# Point mutations in a nanobody designed against a ChsH2 OB-fold protein

The target was a ChsH2 C-terminal OB-fold domain-containing protein from Micrococcales.

Target sequence: MAIFPIVSDPATAEFLSAAERGVFLIVRDRHTGEFHDPTTDVTLDPENLEYVEASGAGTVVSWSIAHGRNADGTPKETAIGIVQLAEGPWWRCELLGAEPGENLTGRSVYADFIKTGPDATHSTEPSRESCRLFVGGVVG

Starting nanobody (numbered sequentially, not by an antibody scheme): EVQLVESGGGLVQAGGSLRLSCVASGIDVEKNVLAWYRQPPGNERDWVATIFEDITRYADSVKGRFTVSRDNAKNTLYLQMNSLEPEDTATYYCWDFENNIWGQGTLVTVSS

Predicted structure:
């Protein structure tokens, strides 16, 4: 399950625009150097808050399996996780690429953006964001 | 012990090219999430590029000009920098996410 921010927020619009270019925006306080997640409204403190580009690297903090069904009626399992980004903030996203039955806690992931509607001439759907679990797993 | 050693920095004219190297020990560059960052003089350290397996991502400011790659046999990460601009002037660092280890950095100066 991908998380879709509500579109009318300026911070959400900026994040989605960058995601269309494959860029993961986060917010940095340039005074303290601290990072904040993409939903942070930089207009509340524009002298100190700025958008910056994140590495896309992160570690799974917690995760669960959502159980549902595909359109053809077959079972569907979706891994949903909270990831701590390398820059510090936590981010909720779908976790892809995991092996069945694998414990995902502590695994390295990197951000990848999956566009909805690969036929752009017919797409009116919002962009989707998802994280992918990195092969190679947790460092000890 | 994990160590990363950058090299290849120097002075270059705008429009020129450089290739940075990051020689790793104590890790396998093939398996880890690795990145390049840069710190312009007097500024914060900014993300440049990430490589994991065959997947690469780039900051907007460097897309189409910079290429990250690796040579698994030499356990070395590379950053090929083309069409350099004065705003690319910075100390460039390689970074291993899994161990949170940085190299010492290599200075790139782009003159106009």

Every structure and every effect on binding reported here came from a computational assessment of the interface rather than from an experiment.

(1) The first design carried Phe52→Glu in the binder's CDR2, where the phenylalanine had rested against target Tyr110 and Phe134. When this mutation was introduced, much looser binding was predicted than for the starting design. The variant could not be placed reliably on the target, so its contacts were unknown. A charged carboxylate was probably a poor substitute for a nonpolar ring beside these aromatic residues, and the mutation was dropped.

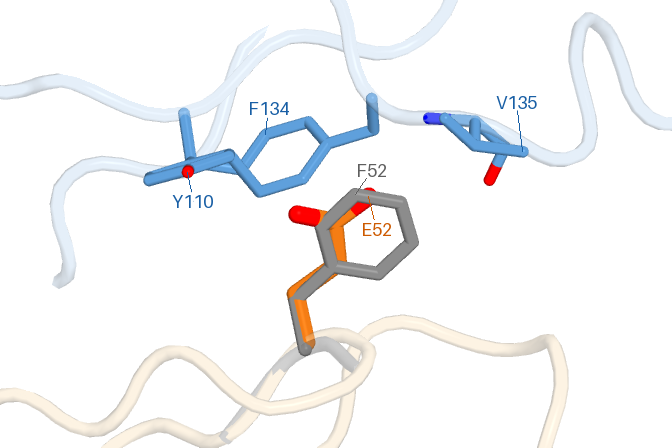
Phe52→Glu overlaid on the starting pose, with the old side chain in gray, the new one in orange and target Tyr110, Phe134 and Val135 in blue. Only one of the repeated predictions is pictured each time, with dashes for its possible hydrogen bonds; the text follows the consensus of the predictions, so the two can differ.

(2) Val33→Ser altered a binder CDR1 residue that had only grazed target Ala57. The prediction was a poorer binder than the starting design, which was retained. Ser33 made no stable target contact. The backbone of binder Arg45 gained a hydrogen bond to target Arg28, but binder Thr50, Arg57 and Trp95 lost their contacts with target Ser55, Phe113 and Ala57, respectively. The valine may therefore have served mainly to hold neighbouring side chains in place.

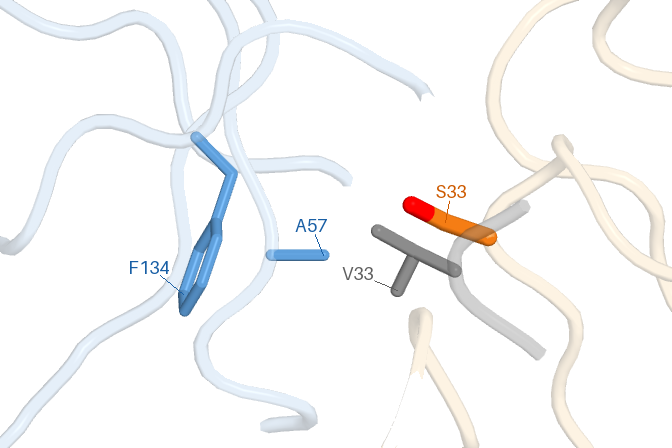
Val33→Ser in the binder, with target Ala57 and Phe134.

(3) Phe52→Leu put an aliphatic side chain in place of the binder's CDR2 ring that lay against target Tyr110 and Phe134. The binder carrying it was predicted to underperform the starting design and was set aside. No dependable binding pose emerged. Since leucine is also nonpolar, the result suggested that side-chain shape mattered here as well as hydrophobicity.

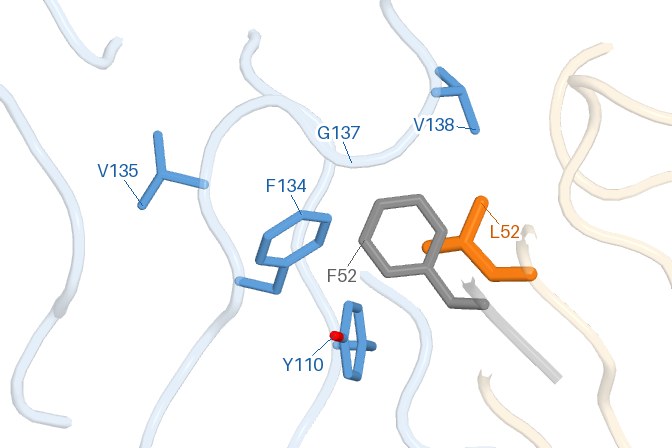
Phe52→Leu, with target Tyr110, Phe134, Val135, Gly137 and Val138.

(4) Thr50→Asn changed the binder CDR2 residue that hydrogen-bonded to the backbone of target Ser55. With asparagine introduced, modelled binding was far looser than for the starting design, and Thr50 was kept. The binder's position on the target became uncertain. Asparagine can form hydrogen bonds, but its longer, planar amide may not have fitted a site suited to threonine's compact hydroxyl.

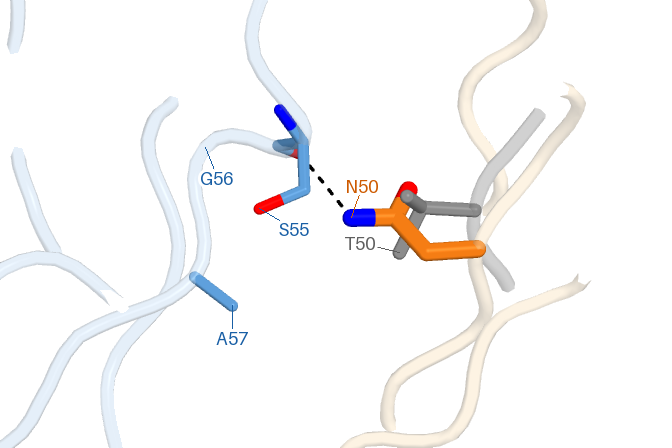
Thr50→Asn, with target Ser55, Gly56 and Ala57.

(5) Ile55→Val shortened a binder CDR2 side chain that leaned on target Tyr110. The resulting binder was expected to be on par with the starting design, which remained the best design so far. Val55 still lay against the same tyrosine, so isoleucine's extra carbon apparently contributed little.

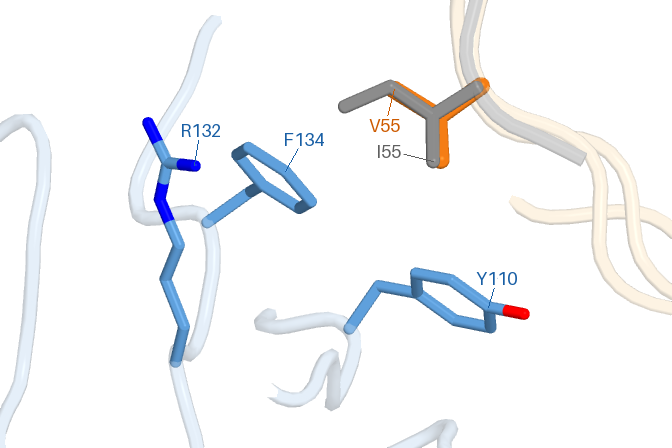
Ile55→Val, with target Tyr110, Arg132 and Phe134.

(6) Ile55→His placed an imidazole ring at the same binder position, where isoleucine had contacted target Tyr110. This design outperformed the starting design in predicted binding and became the best design so far. His55 kept the tyrosine contact, while binder Arg57 came away from target Phe113. A flat, polar ring may have complemented the tyrosine better than either aliphatic side chain, although the contacts alone did not explain the gain.

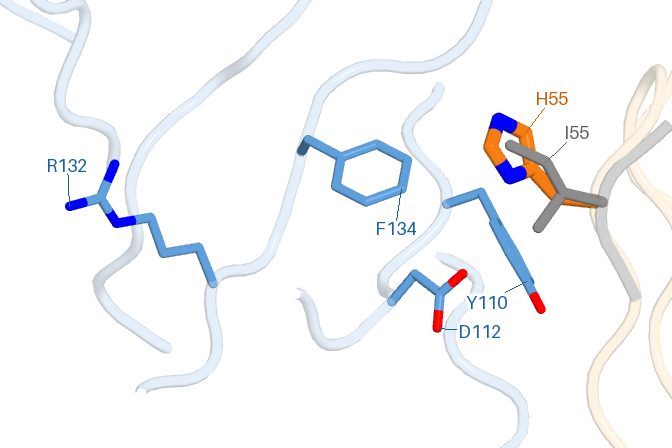
Ile55→His, with target Tyr110, Asp112, Arg132 and Phe134.

(7) Phe52→Val was made in CDR2 of the His55 binder, in which the phenylalanine touched target Tyr110 and Gly136. Introducing it gave tighter computed binding, and the design with both Val52 and His55 became the best design so far. Val52 sat against target Tyr110 and Val139. Its short, β-branched side chain plausibly fitted closely between them while keeping the site nonpolar. Because glutamate and leucine had been tried alongside binder Ile55, the comparison with those designs was indirect.

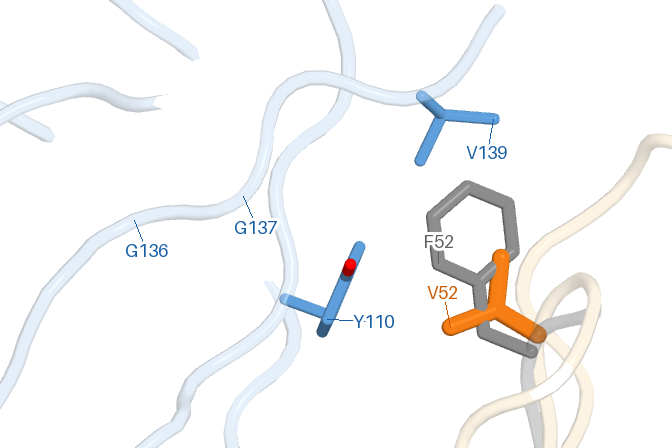
Phe52→Val, with target Tyr110, Gly136, Gly137 and Val139.

(8) Glu53→Gln removed the charge from a binder CDR2 residue that hydrogen-bonded to the backbone of target Gly140. The prediction was a binder about level with the best design so far, and the mutation was not carried forward. Gln53 had no persistent contact with the target. The lost bond seemed to be worth little, perhaps because it involved the last residue of the target chain, where mobility is common.

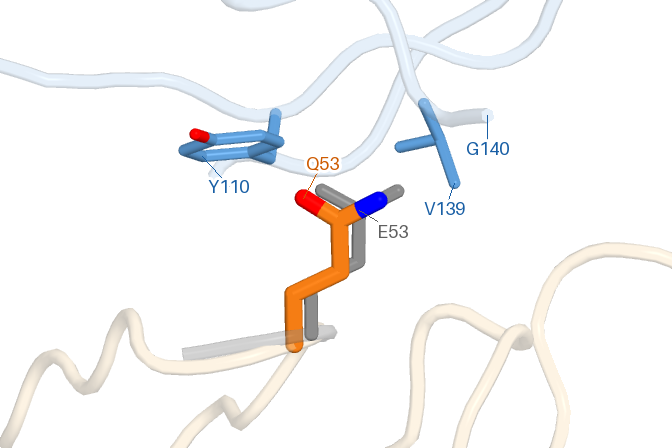
Glu53→Gln in the binder, with target Tyr110, Val139 and Gly140.

(9) Thr50→Ile kept the β-branch at this binder CDR2 position but removed the hydroxyl that bonded to the backbone of target Ser55. Once it was introduced, predicted binding was much looser than for the best design so far, so threonine stayed. Ile50 met target Ser55 without a hydrogen bond, and binder Tyr37 gained one to target Glu87. Together with the asparagine result, this suggested that the site needed both a hydrogen-bonding group and a small size.

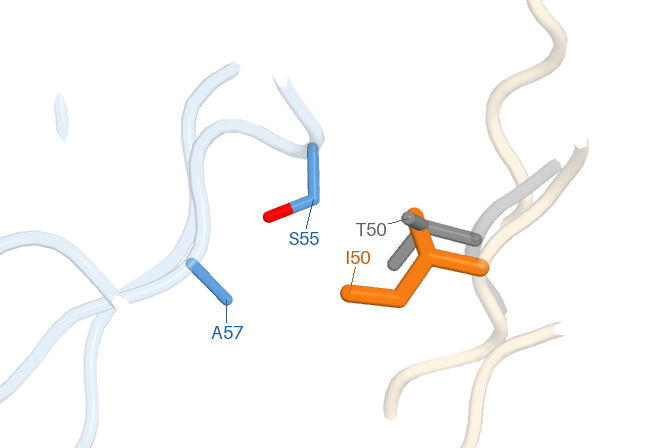
Thr50→Ile, with target Ser55 and Ala57.

(10) Phe97→Leu replaced a ring in the binder's CDR3 that covered target Ala57, Gly58 and Ala86. The computed result was a far poorer binder than the best design so far, and it was discarded. Leu97 reached the same residues, but binder Trp95 lost contact with target Ala57. Binder Tyr37 gained a hydrogen bond to target Glu87, and binder Asp60 pressed against target Glu53. Alanine and glycine offer a shallow surface with accessible backbone, which a flat ring probably covered better than a branched chain.

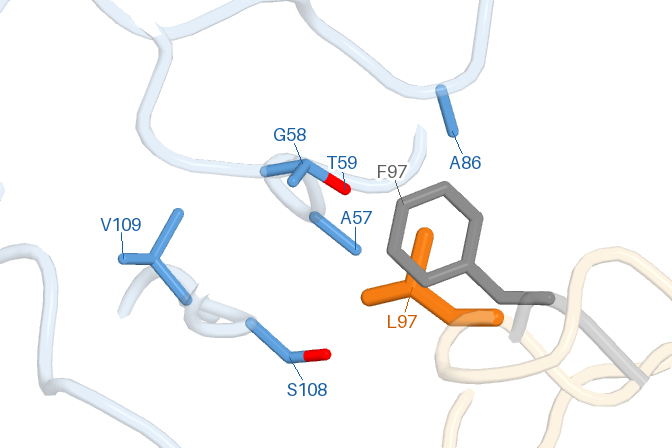
Phe97→Leu, with target Ala57, Gly58, Thr59, Ala86, Ser108 and Val109.

(11) Val52→Leu lengthened the binder CDR2 side chain that contacted target Tyr110 and Val139. The binder carrying it was predicted to underperform the best design so far by a wide margin, and Val52 was retained. Leu52 kept target Tyr110 but lost Val139. Binder Phe97 picked up target Ser108, while binder Lys63 lost its hydrogen bond to the backbone of target Arg21. Leucine had now trailed both the larger phenylalanine and the smaller valine, which pointed to its shape rather than its volume.

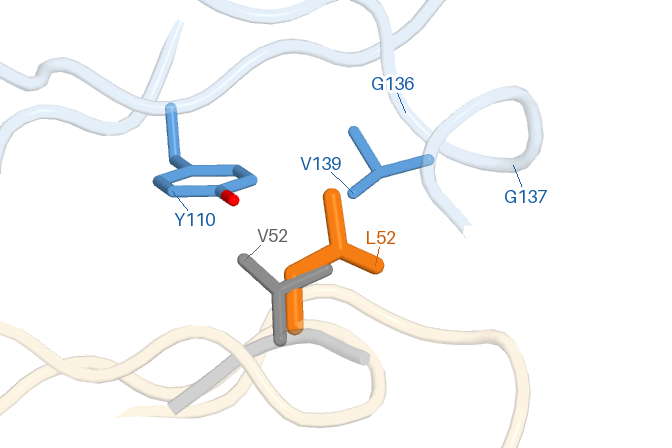
Val52→Leu, with target Tyr110, Gly136, Gly137 and Val139.

(12) Val33→Pro changed the binder CDR1 valine, which in the best design so far lightly brushed target Ala57, Val109 and Val139. With proline in place, far looser binding was predicted, and the mutation was rejected. Pro33 made only marginal contact with target Ser108. Binder Trp95 left target Ala57, and binder Lys63 lost its bond to target Arg21. New hydrogen bonds from binder Tyr37 to target Glu87 and from the binder Arg45 backbone to target Arg28 did not compensate. Proline's constrained backbone may have disturbed the support that valine gave its neighbours.

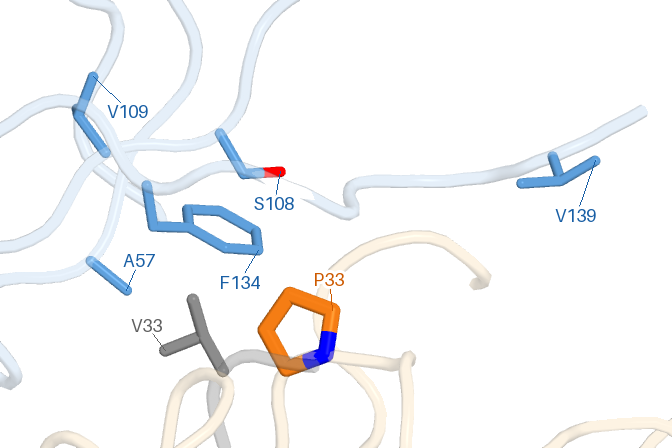
Val33→Pro, with target Ala57, Ser108, Val109, Phe134 and Val139.

(13) Val33→Gly removed that binder side chain altogether, along with its glancing contacts to target Ala57, Val109 and Val139. The expected result was a much poorer binder than the best design so far, which was kept. Gly33 had no lasting target contact. The gains and losses seen elsewhere with proline recurred. In addition, binder Thr50 lost its bond to target Ser55, and binder Asp60 came against target Glu53. Serine, proline and glycine had each separated binder Trp95 from target Ala57, consistent with valine acting as a buttress.

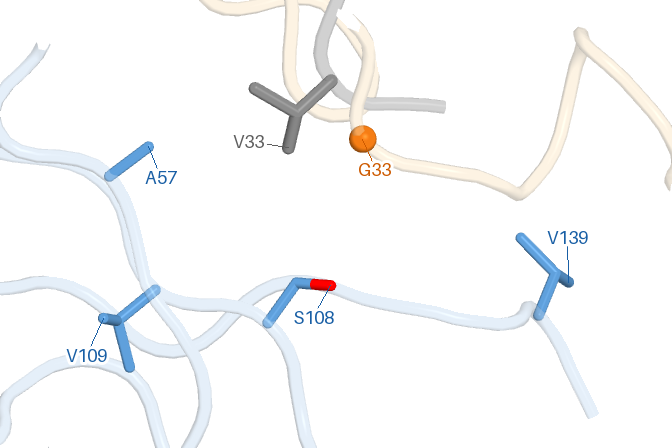
Val33→Gly, with target Ala57, Ser108, Val109 and Val139.

(14) Phe97→Asp put a short acidic side chain where the binder's CDR3 ring had lain across target Ala57, Gly58 and Ala86. This design fell far short of the best design so far in modelled binding and was not adopted. Asp97 touched only target Ala57, and neighbouring binder Glu98 lost its hydrogen bond to target Ser108. The likely costs were reduced coverage and the removal of water from a carboxylate beside a largely nonpolar patch.

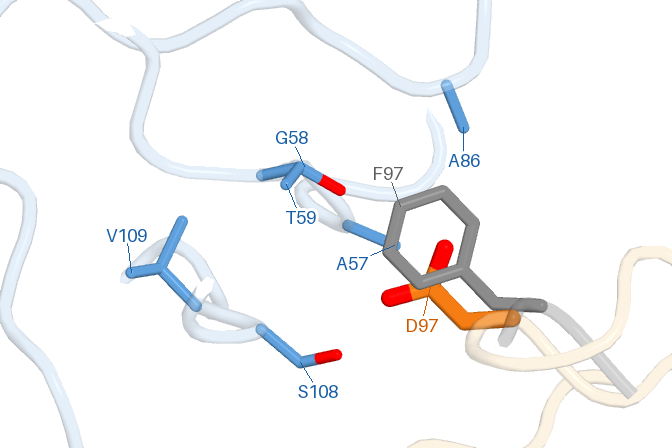
Phe97→Asp, with target Ala57, Gly58, Thr59, Ala86, Ser108 and Val109.

(15) Trp95→Ser removed the binder's CDR3 indole, which had rested on target Ala57 and Ala86. When serine was introduced, computed binding was far looser than for the best design so far, so tryptophan was retained. Ser95 did not engage the target consistently, and the binder shifted position. Binder Thr50 and Lys63 lost their hydrogen bonds to the target backbone at Ser55 and Arg21, while binder Tyr37 gained one to target Glu87. The bulky indole appeared to anchor the orientation on which other contacts depended.

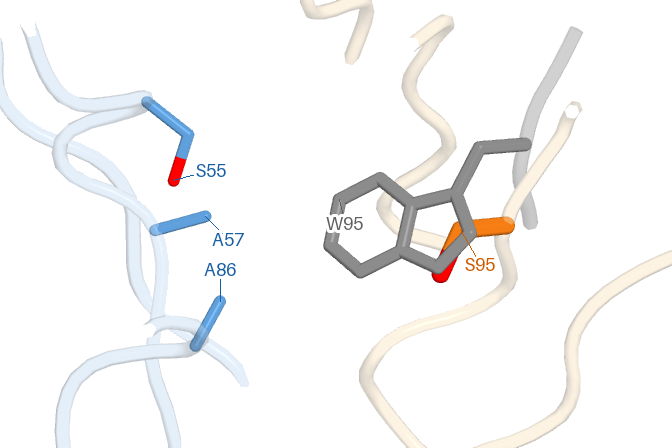
Trp95→Ser, with target Ser55, Ala57 and Ala86.

(16) Phe97→Ala reduced the binder CDR3 side chain over target Ala57, Gly58 and Ala86 to a methyl group. The prediction was a much poorer binder than the best design so far, and the mutation was dropped. Ala97 only skimmed target Ala57 and Ala86, and binder Tyr37 again bonded to target Glu87. Nonpolar character seemed insufficient without the area to cover the patch.

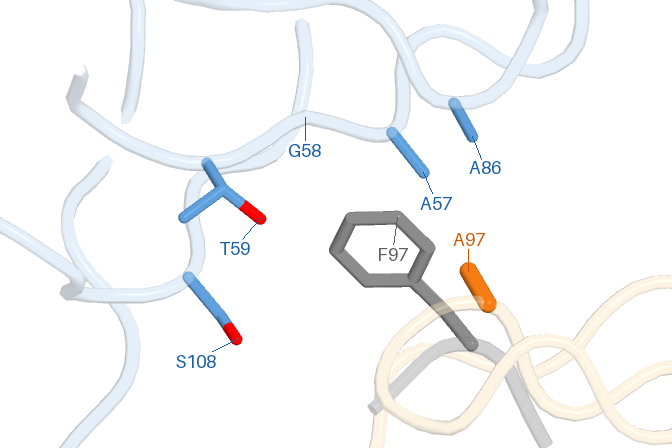
Phe97→Ala, with target Ala57, Gly58, Thr59, Ala86 and Ser108.

(17) Phe97→Gln substituted a neutral amide for the binder ring that contacted target Ala57, Gly58 and Ala86. The binder carrying it was predicted to underperform the best design so far greatly, and Phe97 was kept. Gln97 lay against target Ala57 and Gly58 and hydrogen-bonded to the Gly58 backbone and to Thr59, but it no longer reached Ala86. These bonds probably did little more than replace bonds to water, leaving the loss of the ring uncompensated.

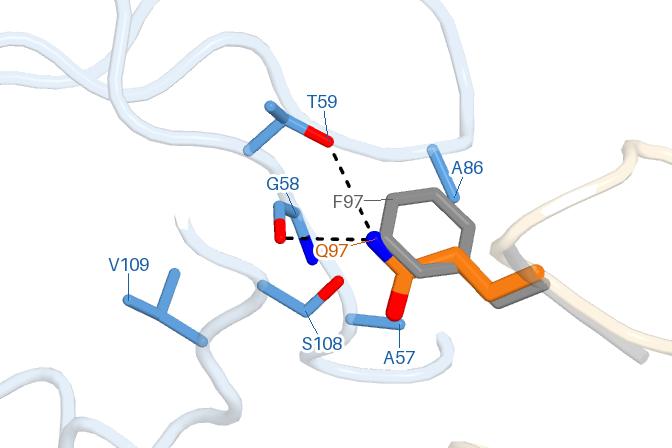
Phe97→Gln, with target Ala57, Gly58, Thr59, Ala86, Ser108 and Val109.

The best design overall was design 7, which carried Ile55→His and Phe52→Val. It was predicted to bind far better than the starting nanobody, with moderate confidence in the modelled interface.

Final sequence: EVQLVESGGGLVQAGGSLRLSCVASGIDVEKNVLAWYRQPPGNERDWVATIVEDHTRYADSVKGRFTVSRDNAKNTLYLQMNSLEPEDTATYYCWDFENNIWGQGTLVTVSS

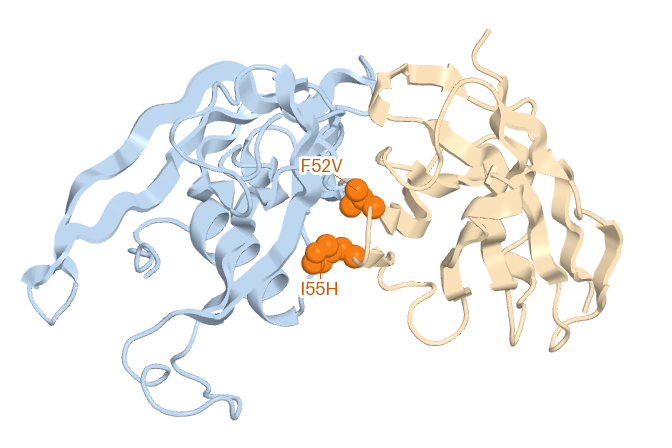
The whole final complex, with the target in pale blue, the binder in pale orange and the side chains of binder Val52 and His55 as orange spheres.

The predictions favored large aromatic side chains in CDR3, with binder Trp95 and Phe97 covering the patch formed by target Ala57, Gly58 and Ala86. Nearby, they favored a compact hydroxyl at binder Thr50 to bond with the target Ser55 backbone, and valine at binder position 33, apparently as a support. Beside target Tyr110, the preferred pair was binder Val52, which also reached target Val139, and binder His55, which in the final model both lay against the tyrosine and hydrogen-bonded to it.

The binder's framework extended the interface, although these positions were not varied. Binder Asp46 formed a salt bridge with target Arg28, binder Trp47 lay along target Glu53, Ala54 and Ser55, and binder Lys63 bonded to the target Arg21 backbone.

In the binder, the predictions tolerated glutamine at position 53. They disfavored glutamate or leucine at 52, asparagine or isoleucine at 50, serine, proline or glycine at 33, and every non-aromatic replacement tried at 95 and 97. Added hydrogen bonds were an unreliable guide, as the one between binder Tyr37 and target Glu87 arose only in designs with much weaker predicted binding. On this target, the predictions favored keeping aromatic coverage and close shape fit over trading either for new polar contacts.